Changing a minibinder against the ribonuclease P protein component

The target is the ribonuclease P protein component from Alphaproteobacteria: MKASMKTRKDFLAAARAEKWVGPVMLVQQRDREDANPKVRVGFTASKKVGNAVARNRAKRRLRALSAELLEGSAQPGCDYVWIAKRGTVKAPYWKLRRDGTRALQHLTKACRADKLPAGSTA

The starting minibinder has 69 residues: DEEEFDEETLLRMAAVQFVAMEIAAEFGADEVEMDLDFEGGDDIDAEVEETTEDGRYVFRLRVRNRPAQ

The site spans target strands and their flanking helices. The binder's first strand pairs with the backbone of target V41, F43 and A45, placing acidic side chains near target R55, K59 and R63. Its first helix lies across target F11, V81 and I83, and its second strand meets the target's N-terminus. Residues below are the binder's unless marked as the target's. Every binding verdict comes from a predicted interface, so structures and outcomes alike are computed, not measured.

When L61M goes into the starting design, predicted binding holds about steady. Position 61 is on the third strand, where neither leucine nor methionine keeps a contact with the target. The starting design remains the current lead.

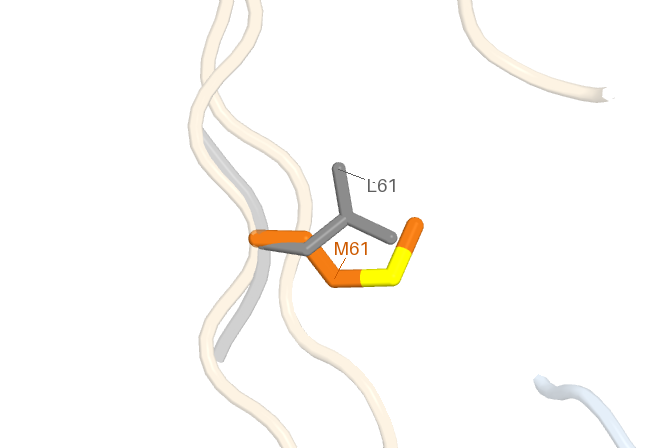
L61M, with the old side chain gray and the new one orange; target residues, blue in other close-ups, are too distant to appear. The close-ups each come from a single predicted structure, whose polar contacts are dashed; some don't hold up in repeat predictions, and the text doesn't count them.

Between the current lead and a design with I23N and E33R, the better predicted binder is the lead. I23 on the first helix only grazes target M1 and A3, whereas E33 on the first strand rests on target F43 and forms a salt bridge with target R63. The variant has no reliable pose. An arginine facing that basic patch is a plausible cause, though the two changes are not separated.

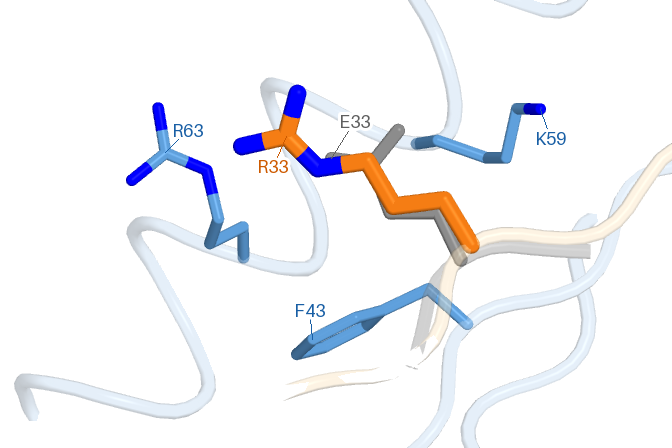
E33R with target F43, K59 and R63.

A15V, E31L, V32A and V48A together give a large loss in predicted affinity. In the lead, A15 sits against target F11, E31 brushes target R63, V32 pairs with the target strand, and V48 touches target M1. The variant cannot be placed confidently. Valine may crowd the helix face, while alanines favor strands less than the valines they replace.

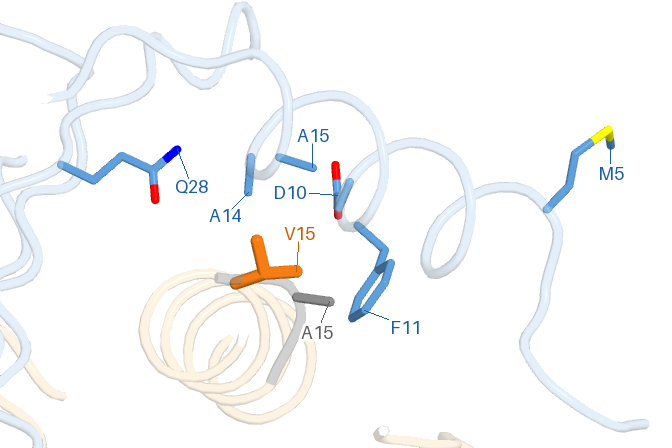
A15V among target residues including M5, F11 and A14.

Per the model, combining M21P, F27M, E33S and I44L probably lowers affinity sharply. M21 normally nestles against target R40, V41, D79 and V81, while F27 and I44 touch target M1 and M5, respectively. No dependable pose emerges. Proline could distort the first helix, and serine cannot keep the E33 salt bridge, so there is more than one suspect.

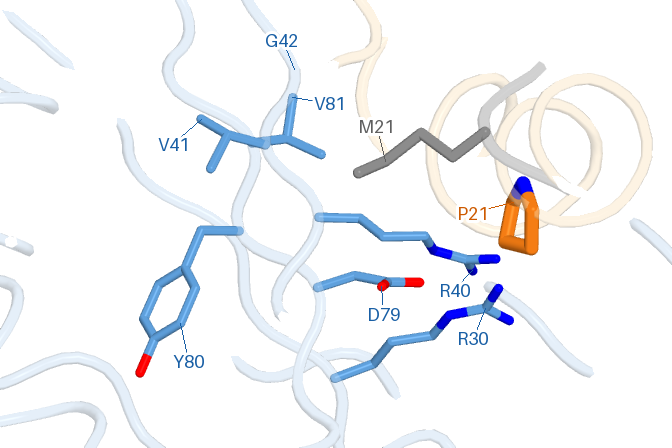
M21P, laid onto the earlier design's pose, near target R40, V41, D79 and V81.

For M13Y, F18K, V19M and D42E, the predicted binding outlook is positive, and this design becomes the current lead. On the first helix, position 13 moves from target I83 to S46. K18 gives up phenylalanine's broad packing and lies against the similarly charged target R30, M19 only skims target F11, and E42 in a loop has no lasting partner. These contacts do not explain the gain.

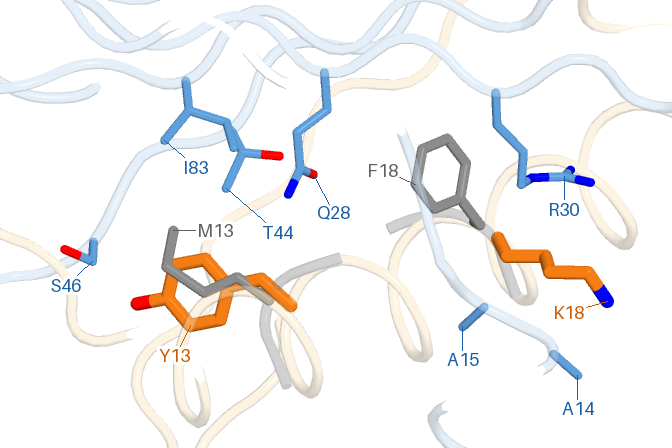
F18K and M13Y near target Q28, R30, S46 and I83.

With E3D, the predicted interface is likely better than the current lead's, so the change is kept. Both acids in this N-terminal loop hydrogen-bond to the backbone of target R86, but aspartate also settles against target K85 and R86. The shorter side chain may draw the loop closer to this basic patch. Elsewhere, R12 picks up target L12.

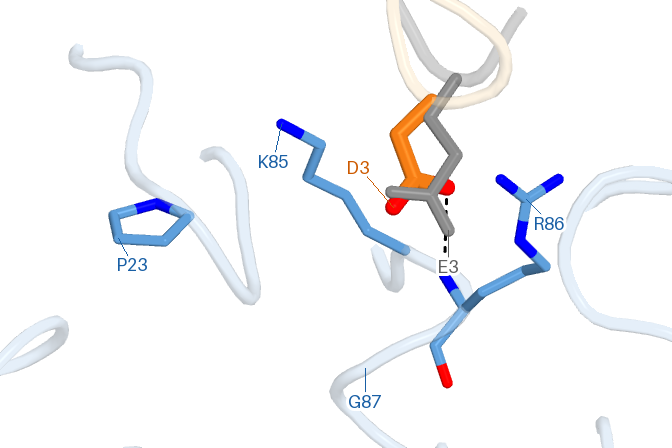
E3D with target P23, K85, R86 and G87.

Introducing M19R leaves predicted binding about the same. This helix position trades contact with target F11 for target M5, and other contacts come and go. Arginine's long aliphatic stem may stand in adequately for methionine. The lead keeps M19.

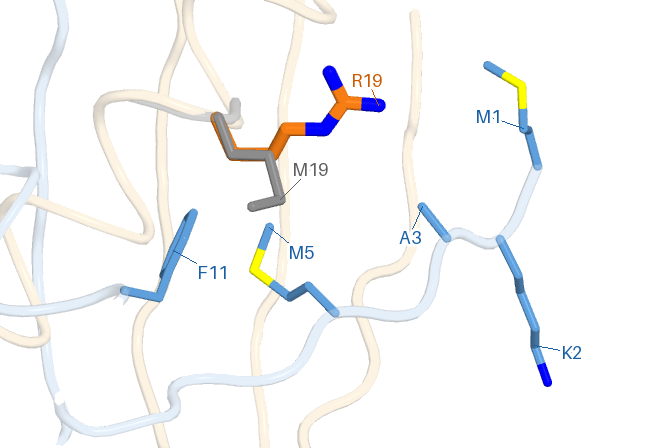
M19R near target M1, A3, M5 and F11.

Of the current lead and a design with D3Y and L11I, the lead is predicted to bind far better. Y3 loses the hold on target K85 and R86 and hardly reaches target K48. I11 keeps target L12 and adds target F11, but D30 loses its backbone hydrogen bond to target V41. Removing the small acidic anchor is a reasonable explanation, although L11I may contribute.

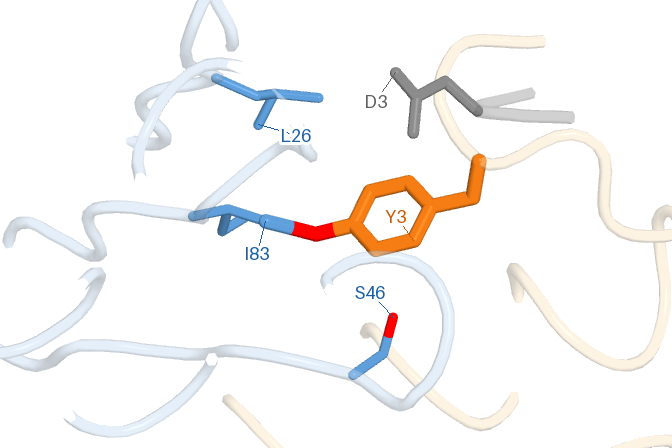
D3Y, with the old binder laid onto the new pose, near target L26, S46 and I83.

Q17V alone brings a loss in predicted affinity. From the middle of the first helix, glutamine hydrogen-bonds to target Q28 and T44 while leaning on target V81. Valine retains only the packing, which suggests that this spot rewards a side chain with reach and a polar tip.

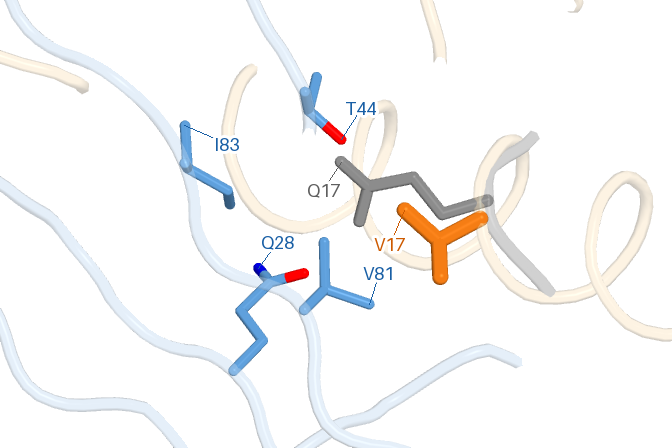
Q17V with target Q28, T44, V81 and I83.

According to the model, K18E, M19V, E31M and I44F together probably lower affinity. E18 gains a salt bridge to target R30 but sits near the acidic target D79. V19 lets go of target F11, M31 swaps a salt bridge with target R63 for packing, and F44 reaches target M5. The whole pose shifts too, so the loss cannot be assigned to one change, and an attractive new charge pair does not ensure a better design.

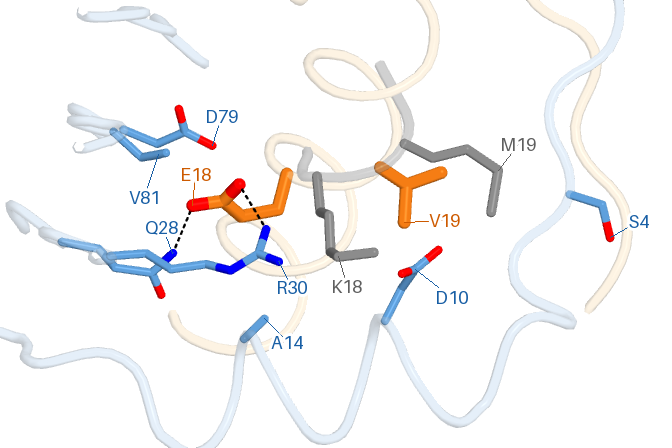
K18E and M19V near target Q28, R30, D79 and V81.

The computed binding outlook for F5Y, A15D, D35S and E39L is strongly negative. In the lead, F5 lies on target K48 and I83, A15 faces target F11, D35 bridges to target R55 and K59, and E39 just reaches target K47. The variant finds no convincing pose. Putting a charge against an aromatic ring and removing the D35 salt bridges could both be costly.

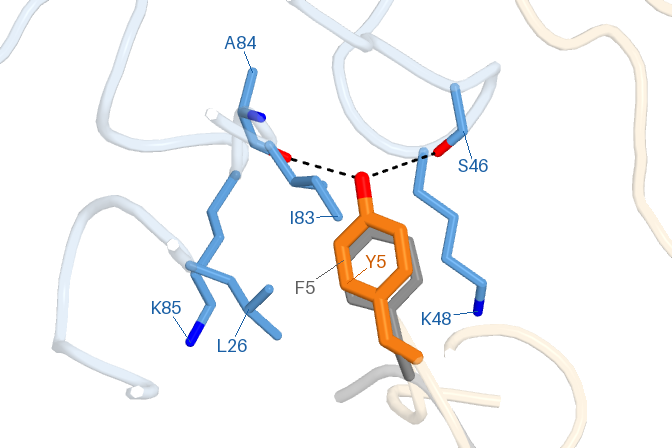
F5Y near target L26, K48, I83 and K85.

With M19A, M21R, D30T and E42K, the modelled interface is likely far worse than the current lead's. There is no trustworthy pose, so only the old contacts offer clues. Alanine shortens the reach toward target F11, arginine would sit by target R40, threonine forfeits a salt bridge to target K38, and lysine would approach target R8. Added positive charge probably suits this basic surface poorly.

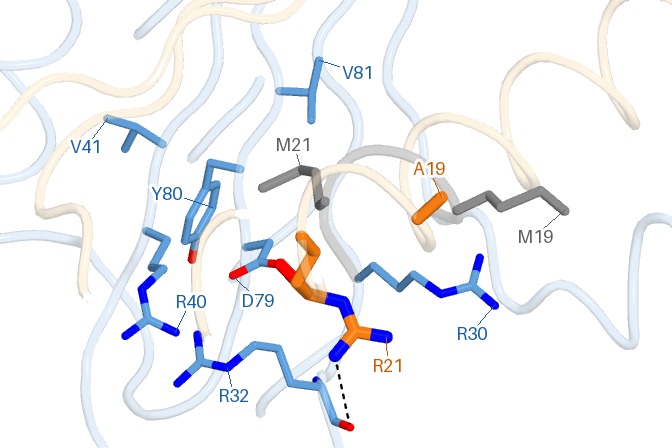
M21R and M19A near target R30, R40, D79 and V81.

When L11F and M34F enter the current lead, predicted binding is essentially unchanged, and neither is carried forward. F11 on the helix makes only glancing contact with target L12 and A15. F34 preserves the backbone pairing with target F43 and A45 and still touches target T44, which may be why the larger side chain is tolerated.

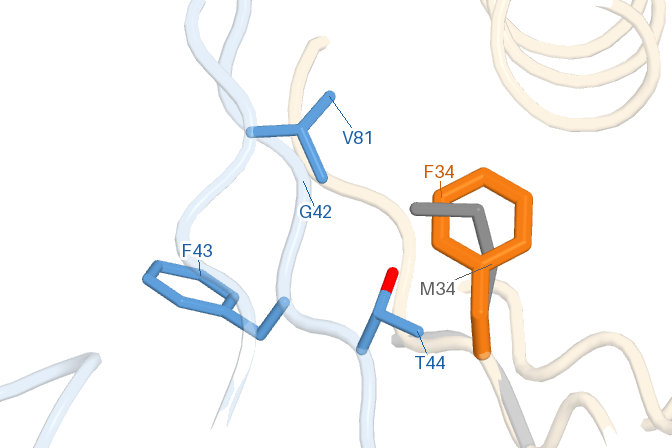
M34F with target G42, F43, T44 and V81.

Between the current lead and a design with L10I and I44Y, the better predicted binder is the new design, which takes over. I10 keeps leucine's contacts with target K19 and Q28 but loses target L26. On the second strand, I44 has no steady partner, whereas Y44 lies against target M5 and T7, pairs with the former's backbone and hydrogen-bonds to the latter. Securing the target's N-terminal segment looks like the source of the gain, but I44Y is not tested alone.

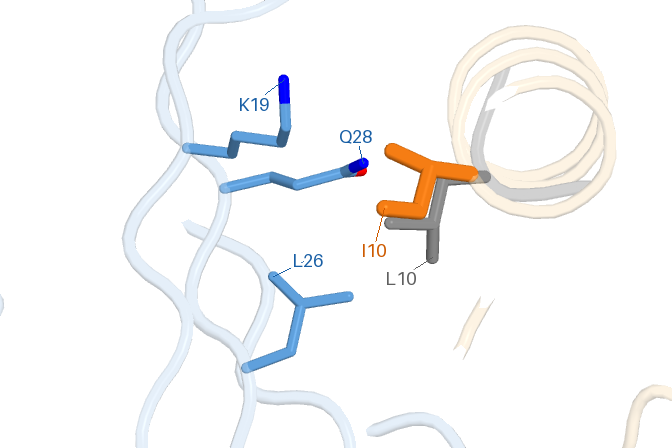
L10I with target K19, L26 and Q28.

Per the model, R12Y probably cuts affinity by a wide margin. Arginine on the first helix hydrogen-bonds to target T7 and rests on target L12, while tyrosine contacts target F11 instead. I10 also loses target K19 and Q28, and Y13 loses target I83, suggesting that the change disturbs how the helix sits.

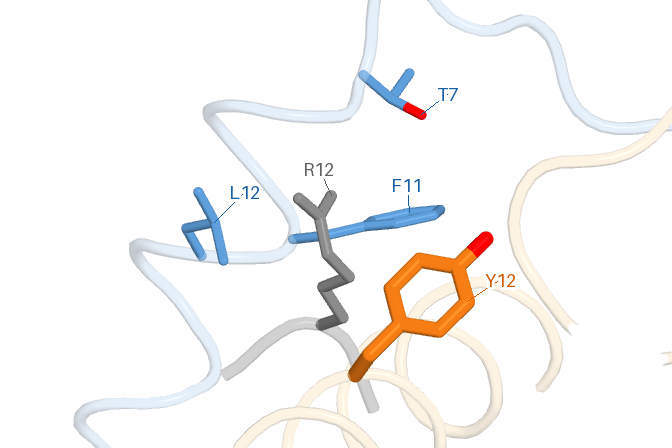
R12Y with target T7, F11 and L12.

For E2D, K18E, M34F and Y44I, the predicted binding outlook is strongly negative. The variant has no well-defined pose. In the lead, E2 scarcely meets target K48, K18 lies on target A15 and R30, and M34 pairs with the target strand. Since M34F is tolerated alongside L11F, suspicion falls more on losing the Y44 contacts with target M5 and T7, or on K18E, which also appears in an earlier losing design.

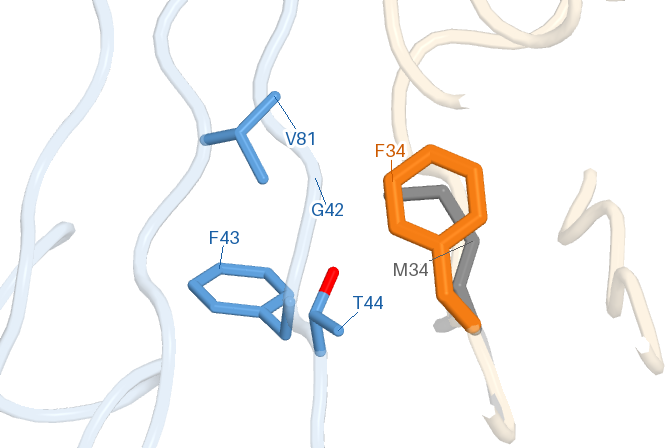
M34F beside target G42, F43, T44 and V81.

The best design overall carries E3D, L10I, M13Y, F18K, V19M, D42E and I44Y. It has a confidently modelled interface and is predicted to bind far better than the start.

Its sequence is: DEDEFDEETILRYAAVQKMAMEIAAEFGADEVEMDLDFEGGEDYDAEVEETTEDGRYVFRLRVRNRPAQ

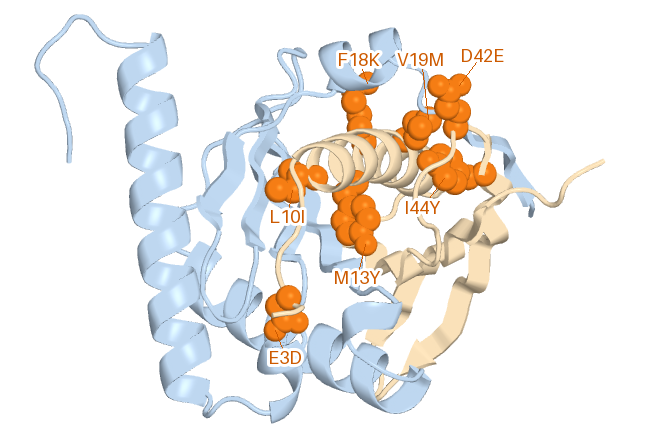
The whole final complex, with the target pale blue, the binder pale orange and side chains that differ from the start as orange spheres.

The predictions favor a binder that pairs backbones with this target in two places. Residues 30 to 36 run along target V41 to A45, with acids at 30, 31, 33 and 35 meeting target K38, R55, K59 and R63. Residues 42 to 48 follow the target's N-terminus, where tyrosine at 44 offers both packing and hydrogen bonding. Outside these stretches, aspartate at 3 is preferred over glutamate beside target K85 and R86.

On the first helix, single changes support arginine at 12 and glutamine at 17, both long and able to hydrogen-bond. Evidence from combined changes, which is less direct, favors keeping a small alanine at 15 and a flexible, hydrophobic methionine at 21. Positions 19, 34 and 61 allow some variation. The predictions argue against proline in that helix, against trading its hydrogen bonds for packing alone, and against removing or reversing the negative charges that face the target's basic patches.